The target is a DUF4124 domain-containing protein from Undibacterium.

Target sequence: MITPASAETYKCVDKGVSTYMQTPCPDSATQSLHKSSNNISGKDYQQAVNTSEKEKADLNKLLSARQKEEEKYQKEQRKISAKNEKDKQKCASLQLSAKWAKEELANATAKSMSKAKTKLKKANEKAELQCKSGGGQR

Starting minibinder: SLMLAISRLRKLLSKLGVSMEAEVRNGILYIRFVKDGKEERLIRDVSDLSEEKLQPIFNLMIIYVKKNPSASPEELIDKFITFITAIQSQ

Modelled complex:
Amino acid sequence: MITPASAETYKCVDKGVSTYMQTPCPDSATQSLHKSSNNISGKDYQQAVNTSEKEKADLNKLLSARQKEEEKYQKEQRKISAKNEKDKQKCASLQLSAKWAKEELANATAKSMSKAKTKLKKANEKAELQCKSGGGQR
Amino acid sequence: SLMLAISRLRKLLSKLGVSMEAEVRNGILYIRFVKDGKEERLIRDVSDLSEEKLQPIFNLMIIYVKKNPSASPEELIDKFITFITAIQSQ
């Protein structure tokens, strides 16, 4: 079965609005036959295809650039998280050192008392400086 | 992509005083042009055309409109039908 010519179109005018369709018009519309060619310039067609391919390539480039920026952002967030974890561990380590220095002072002899006090003071100062940087002290 | 070509044509026509709406739904292309209160519509079965075939049709329309900035909605519909028919015949 040969299909109907695809260039034939019904023009349906109803209340001043024209609708071009492939099926016959409803009863309320004025029907006429619209004929158009199927001829297009080969030059214009090639230009349209080239534009379509360029648009596809440009979109892929934009998507790739966006993916790269997302990867960069995620990498930076991982770096920040790792630094924060290291800072928490260092804070905990310095707090433990201060605890041991306090115990050493509690057991100090008269001979060792001054040195133990200095050691505790320095350990506390180090822990305070390291643990000041964030609210993640738990 | 097809949506980018439709958007570019809509913007071009808007600068020329022509409002265009276009969508493809269930293989059917619906186009509406409005200029100076005068409305022209196209309903066309394009289920035989992929987006890769539809996109050049909109780019052909952009080329046509740039060469014919005073084209009426009736002339725009005629060119849409011409371009669709030619590509469906390939």
């Amino acid at each position: 079965m040969i299909t109907p010519a695809s260039a034939e179109t019904y023009k349906c005018v109803d209340k001043g609005v024209s609708t071009y369709m492939q099926t016959p018009c409803p009863d309320s519309a004025t029907q006429s036959l619209h004929k158009s060619s199927n001829n297009i310039s080969g030059k214009d067609y090639q230009q349209a295809v080239n534009t379509s391919e360029k648009e596809k390539a440009d979109l892929n480039k934009l998507l790739s650039a966006r993916q790269k920026e997302e990867e960069k952002y995620q990498k930076e967030q991982r770096k920040i998280s790792a630094k924060n974890e290291k800072d928490k561990q260092k804070c905990a380590s310095l707090q433990l050192s201060a605890k041991w220095a306090k115990e050493e002072l509690a057991n100090a002899t008269a001979k060792s008392m001054s040195k133990a006090k200095t050691k505790l003071k320095k350990a506390n100062e180090k822990a305070e400086l390291q643990c000041k940087s964030g609210g993640g002290q738990r | 992509s097809l949506m980018l070509a439709i958007s570019r044509l809509r913007k071009l026509l808007s600068k020329l005083g022509v409002s265009m709406e276009a969508e493809v739904r269930n293989g059917i292309l619906y186009i509406r042009f409005v200029k100076d209160g005068k409305e022209e519509r196209l309903i066309r079965d394009v289920s035989d055309l992929s987006e890769e075939k539809l996109q050049p049709i909109f780019n052909l329309m952009i080329i046509y409109v740039k060469k014919n900035p005073s084209a009426s909605p009736e002339e725009l519909i005629d060119k849409f039908i011409t371009f669709i028919t030619a590509i469906q015949s390939q």

Every structure and outcome here is computed, with nothing measured in the lab.

Problem: Is the binder mutation I43M likely to hurt the interaction with the target?

Solution: No, predicted binding stays about the same. In the binder's third strand, M43 rests against target T19 and hydrogen bonds backbone to backbone with target Y20, just as isoleucine does. Either hydrophobic side chain seems to serve. The starting design remains the baseline, the best design so far, on which each trial builds.

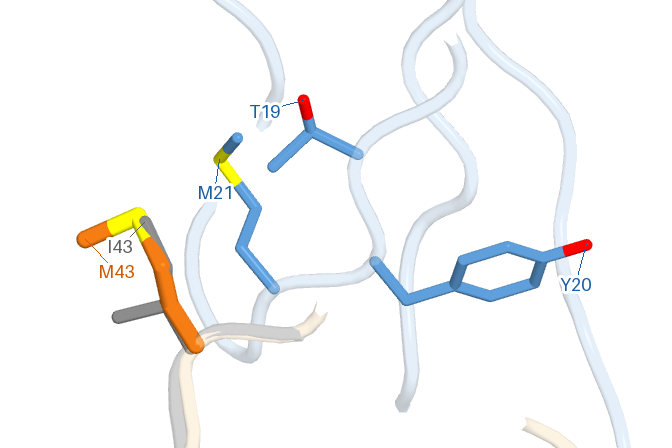
I43M beside target T19, Y20 and M21, with the old side chain gray, the new one orange and target residues blue. The close-ups each come from a single predicted structure, whose polar contacts are dashed; the description keeps to bonds found in a majority of the models.

Problem: Is binding preserved in the variant with R44I and E52Q?

Solution: No, predicted binding falls. Strand position 44 still contacts target Q22, and position 52 in the second helix still only grazes target K56. Binder Q90 loses its hydrogen bond to target Y45. Both mutations remove a charge, but the contacts don't show which matters. Neither is kept.

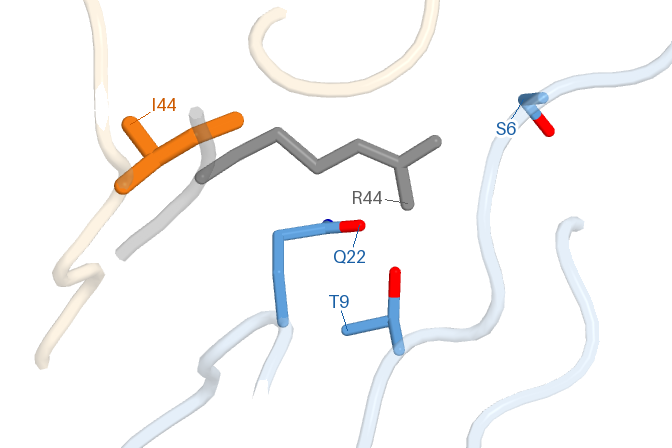
R44I with target S6, T9 and Q22.

Problem: Do T85I and A86L together hurt or help binding?

Solution: They hurt, by prediction. In the third helix, position 85 gives up target S6 and only brushes target S36. L86 adds target Y45 to the existing contact with target I40, but binder T82 loses target N38. The extra hydrophobic bulk may fit poorly along this largely polar target loop. The baseline stays.

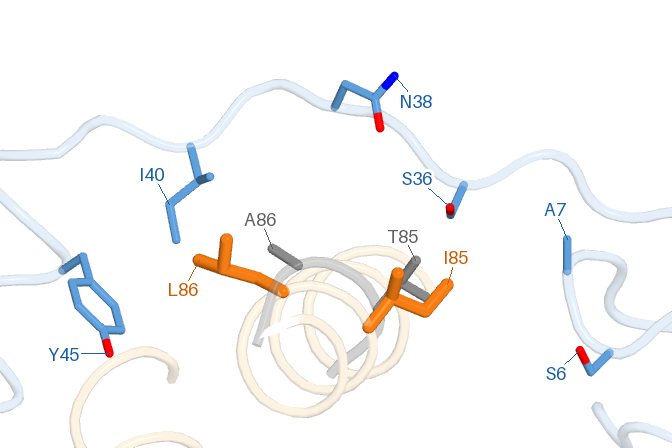
T85I and A86L near target S6, S36, N38, I40 and Y45.

Problem: Does combining R41L and L42F improve affinity?

Solution: No, predicted affinity is steady. L41 retains arginine's contacts with target V17 through Y20, including the backbone hydrogen bonds, while F42 makes only slight contact with target Y20. The binder shifts position: its R8 and Q55 let go of target E55, while its I57 reaches target Y45 and its D78 hydrogen bonds to target S37. The changes appear to cancel, and the pair is not kept.

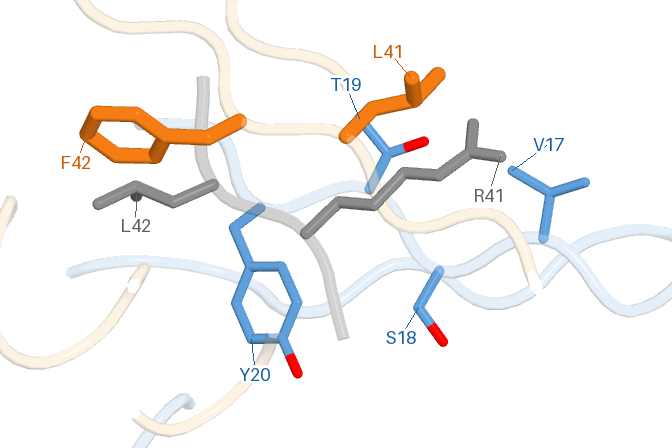
R41L and L42F along target V17, S18, T19 and Y20.

Problem: Are L42K and L60Y likely to weaken the interaction?

Solution: Yes, predicted binding drops sharply, and no reliable bound structure emerges. In the baseline, L42 lies against target Y20, and L60 in the second helix nestles among target D44, Y45 and A48. A charge at the first site or a bulky ring at the second could be disruptive, but this trial cannot separate them. Both are discarded.

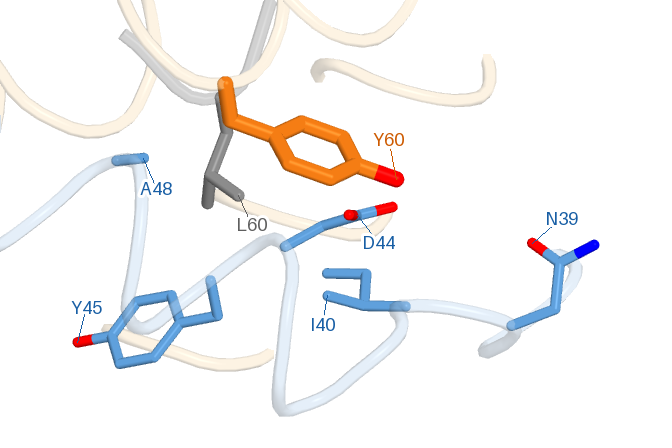
L60Y with target N39, I40, D44, Y45 and A48.

Problem: Does binding survive D78S?

Solution: Yes, it is predicted to be essentially preserved. Aspartate in the third helix touches and hydrogen bonds to target H34, whereas the shorter serine only skims target H34 and S36. That bond seems dispensable, perhaps offset by new contacts from binder L4 to target E55 and binder I63 to target D44. The baseline keeps D78.

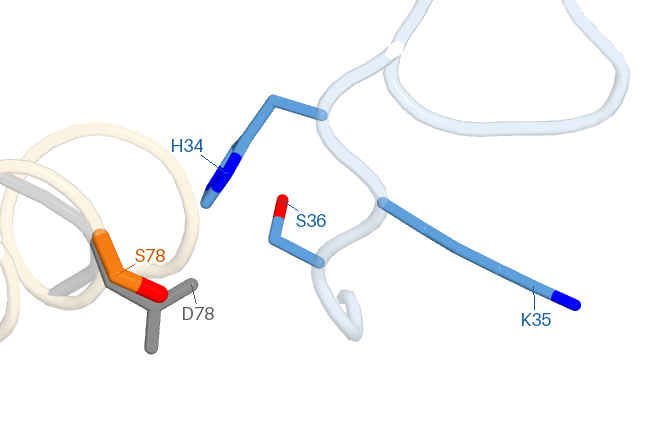
D78S beside target H34, K35 and S36.

Problem: Does T82L hurt or help binding?

Solution: It is predicted to hurt. In the third helix, threonine sits against target S37 and N38 and hydrogen bonds to the S37 backbone. Leucine, larger and without a hydroxyl, keeps only the N38 contact, and the binder's second helix also loses contacts with target Q47, A48 and E55. A small polar residue probably suits this spot, so T82 stays.

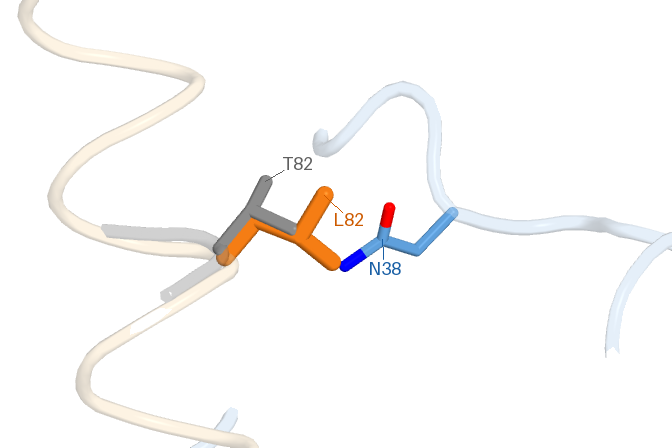
T82L near target N38, with the old binder overlaid on the new pose.

Problem: Do I81P and Q90G raise affinity?

Solution: No, predicted affinity drops. I81 in the third helix lies against target T9 and Y20, whereas proline only grazes target T9 and S36 and may distort the helix. At the binder's tail, glycine cannot make glutamine's hydrogen bond to target Y45. Either loss could contribute, and the pair is set aside.

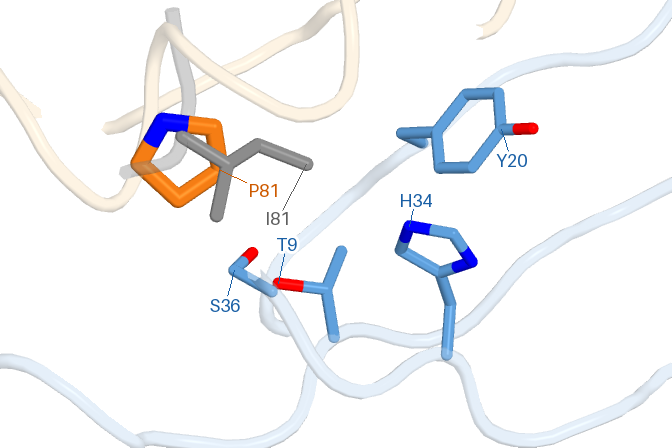
I81P with target T9, Y20, H34 and S36.

Problem: Is T82H likely to hurt the interaction?

Solution: Yes, the predicted loss is large, and the binder has no dependable placement on the target. Histidine can form hydrogen bonds, but its ring is much bigger than the threonine lying against target S37 and N38. Together with T82L, this suggests that space is tight and polarity alone is not enough. T82 stays.

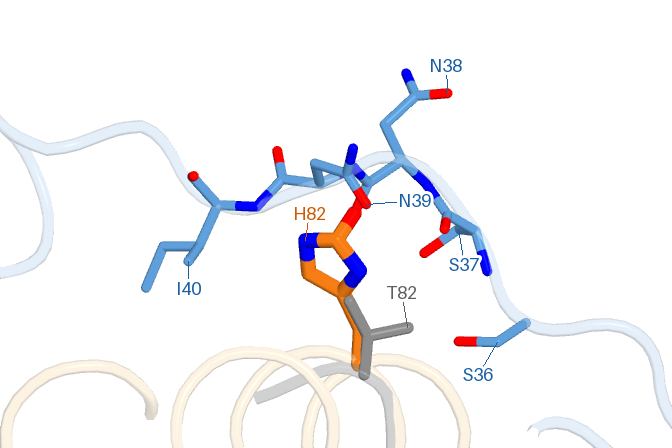
T82H by the target loop from S36 to I40.

Problem: Is binding preserved with L42V?

Solution: No, predicted binding is reduced. The shorter valine hardly reaches target Y20, and binder Q90 loses its hydrogen bond to target Y45. Leucine's reach probably helps in this pose, although the L42F variant held steady with little Y20 contact when paired with R41L in a shifted pose. The baseline keeps L42.

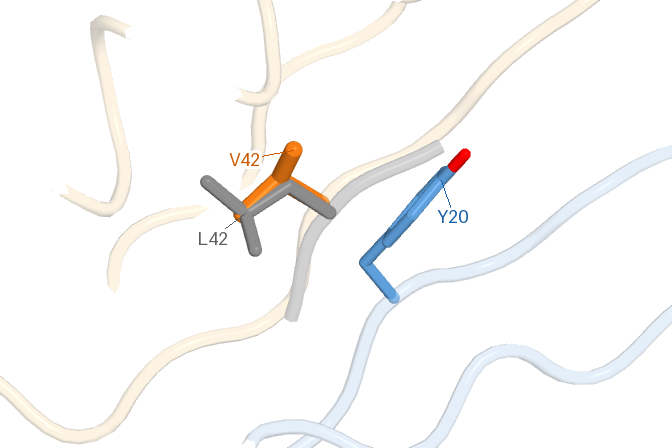
L42V beside target Y20.

Problem: Do L42I and I63V hurt or help?

Solution: They are predicted to hurt binding. Like valine, isoleucine at 42 branches close to the backbone and scarcely meets target Y20. In the second helix, V63 loses isoleucine's hold on target Q47 and A48, and binder Q55 and N59 lose contact with target S52 and A48, respectively. These conservative swaps seem to loosen both patches, and neither is kept.

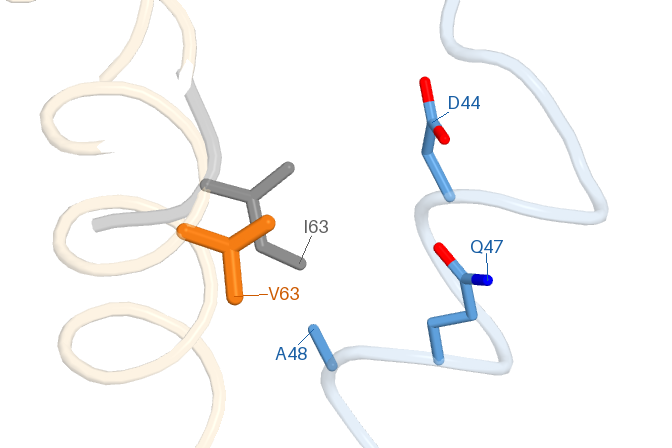
I63V facing target D44, Q47 and A48.

Problem: Does the pair D45N and Q88F improve affinity?

Solution: No, predicted affinity falls. Strand position 45 keeps its backbone hydrogen bond to target Q22, and position 88 in the third helix has no stable target contact before or after. Elsewhere in that helix, D78 gains hydrogen bonding to target S37, while I81, T82 and A86 lose target T9, N38 and I40, respectively. The cause may be indirect, and the baseline stays.

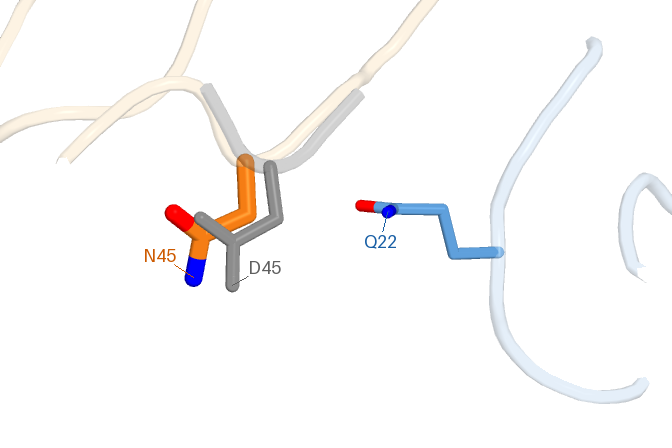
D45N beside target Q22.

Problem: Are I43R and I81K likely to weaken the interaction?

Solution: Yes, predicted binding falls steeply, with no trustworthy model of the complex. The baseline's I43 covers target T19, and its I81 covers target T9 and Y20. Burying positive charges in place of these hydrophobic side chains is plausibly costly, though neither is tested alone. Both are dropped.

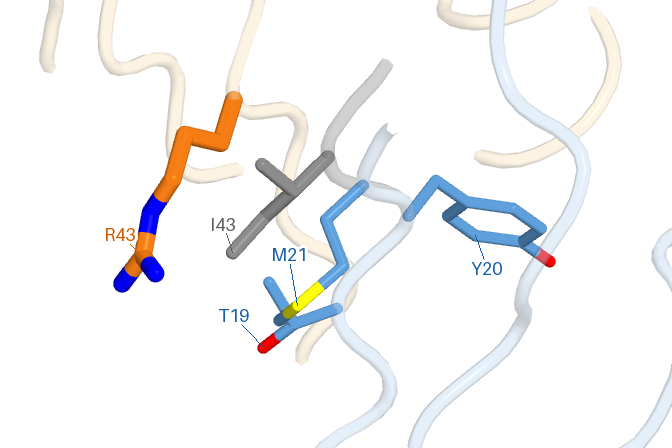
I43R with target T19, Y20 and M21.

Problem: Does binding hold up with E39W and L42M?

Solution: No, it is predicted to weaken. M42 maintains the contact with target Y20, but W39 loses glutamate's contact with target V17 and its backbone pairing with target S18. Binder R41 gains a hydrogen bond to target T19, while binder Q90 loses its bond to target Y45. A frayed strand pairing is a plausible explanation, though methionine may contribute. The baseline is unchanged.

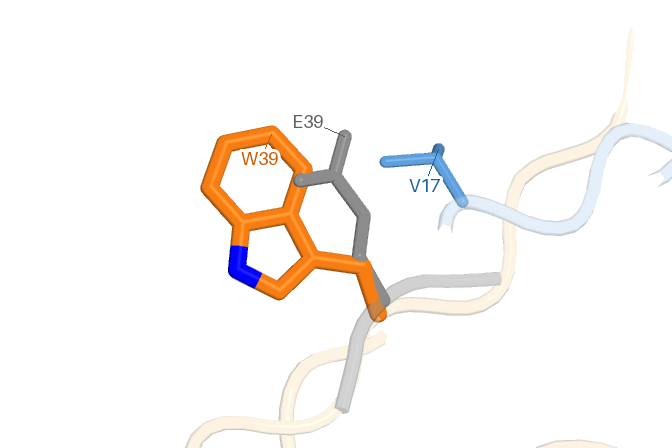
E39W near target V17.

Problem: Does E74L hurt or help binding?

Solution: The prediction is that it hurts. Glutamate in the third helix lies at the fringe of target K11 and Y20, while leucine only brushes Y20. Such faint contacts explain little, but losing a negative charge near the lysine could matter. E74 stays.

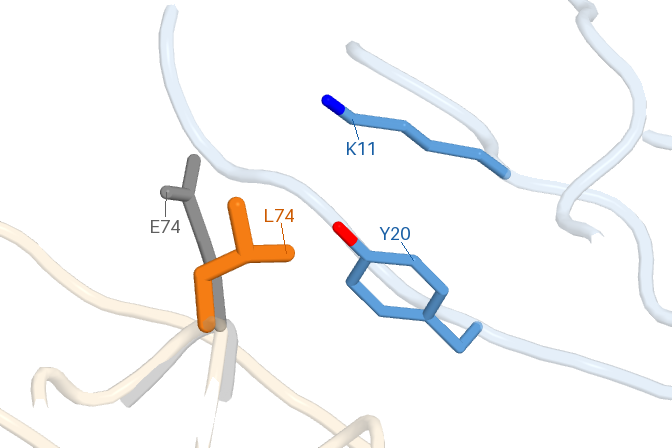
E74L with target K11 and Y20.

Problem: Do I63V and I77F improve affinity?

Solution: No, predicted affinity declines. F77 in the third helix meets target Y20 as isoleucine does, but V63 again loses target Q47 and A48, and binder Q55, N59 and L60 also shed contacts with the target helix. The repeat suggests valine is too short, although I63V is never tested alone. Neither mutation is kept.

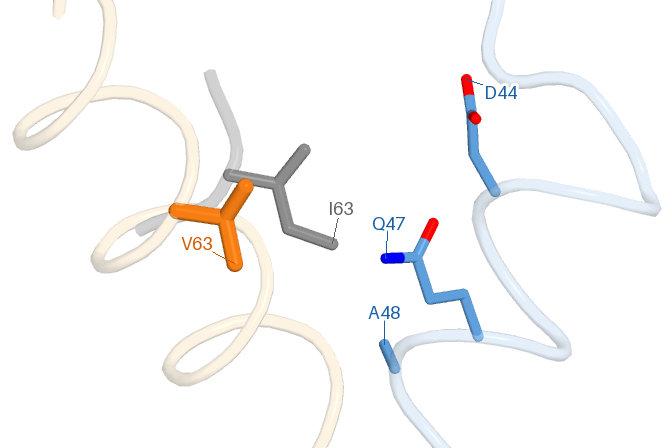
I63V opposite target D44, Q47 and A48.

Problem: Is T85N likely to hurt the interaction?

Solution: No, it is predicted to help. Threonine in the third helix touches target S6, whereas asparagine settles against target N38 and hydrogen bonds to the backbone of target S37. Binder D78 adds a hydrogen bond to target S36, and binder I63 reaches target D44. An amide seems well matched to the loop's exposed backbone, offering a bond that the earlier isoleucine could not. T85N joins the baseline.

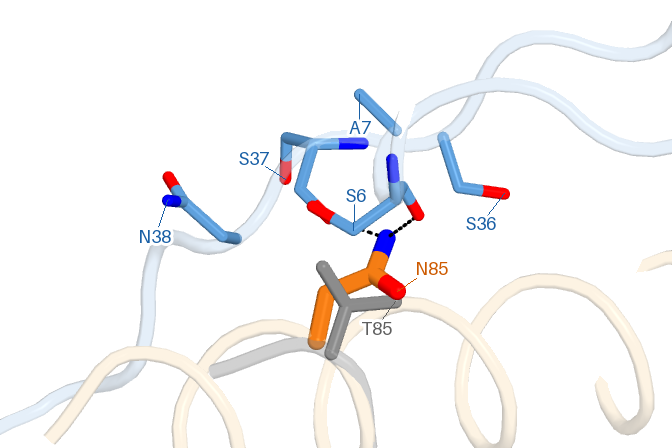
T85N among target S6, A7, S36, S37 and N38.

Problem: Is binding preserved when R8K and E40D are added?

Solution: Yes, predicted binding is much the same. K8 in the first helix maintains the salt bridge to target E55, so either positive residue seems adequate. The shorter D40 loses glutamate's hydrogen bond to target S18, but binder K38 picks one up, perhaps compensating. Binder I81 also slips off target Y20. The baseline remains the T85N design.

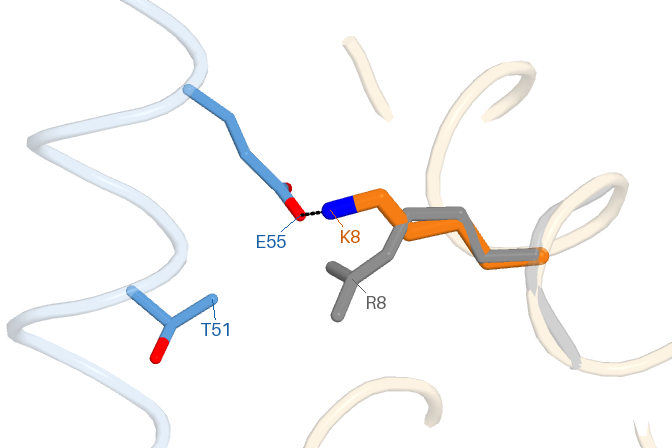
R8K with target T51 and E55.

Problem: Do L4I and Q55H hurt or help binding?

Solution: They are predicted to help. I4 in the first helix rests against target E55, as leucine does. H55 in the second helix retains glutamine's contact with target S52 and its hydrogen bond to target E55. The new contact is from binder S1 to target K56. A snugger fit against the target helix is possible, but the contacts don't clearly explain the gain or single out either mutation. Both are kept.

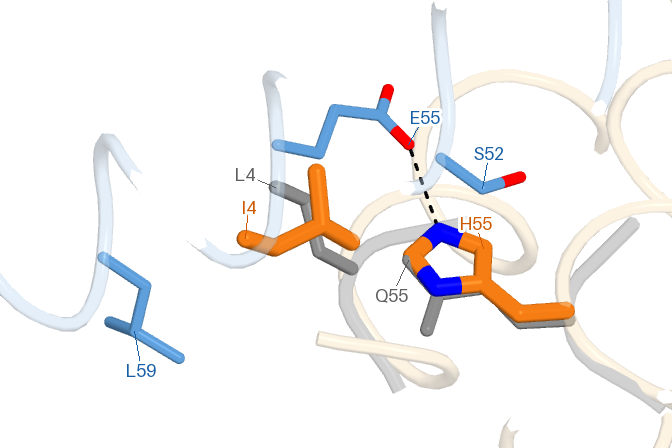
L4I and Q55H near target S52, E55 and L59.

The best design overall carries L4I, Q55H and T85N. It is predicted to bind far better than the starting design, with a confidently modelled interface.

Final sequence: SLMIAISRLRKLLSKLGVSMEAEVRNGILYIRFVKDGKEERLIRDVSDLSEEKLHPIFNLMIIYVKKNPSASPEELIDKFITFINAIQSQ

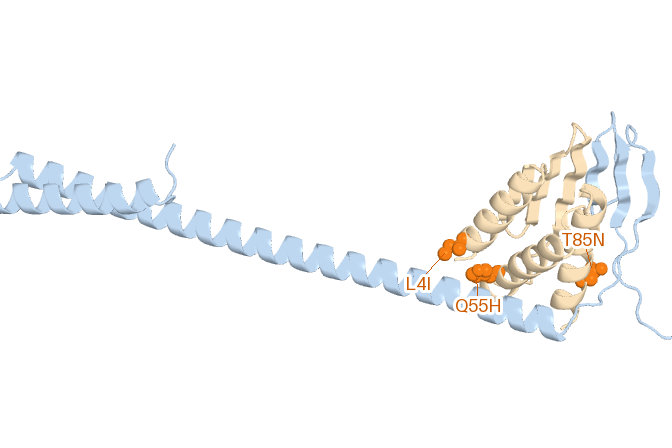
The final complex, with the target pale blue, the binder pale orange and the changed side chains as orange spheres.

Along target V17 to Q22, the predictions favor backbone pairing through binder positions 39, 41, 43 and 45, with isoleucine or methionine at 43. Around target Y20, they favor hydrophobic L42, I77 and I81, with an acidic E74 that in the final model forms a salt bridge to target K11 and a hydrogen bond to Y20.

Against the target loop, they favor a small T82 and a hydrogen-bonding N85. Along the target helix, they favor hydrophobic L60 and I63 around target A48, polar H55 and N59 near target S52 and E55, and positive residues at 8 and 67 facing target E55 and D44, respectively. I4 accompanies H55 in the best design.

The predictions argue against larger residues at 82, valine at 42 and leucine at 74. With less certainty, since these come from paired mutations, they also disfavor shortening I63, adding bulk at 39 or 60, and putting charges into the hydrophobic sites at 42, 43 and 81.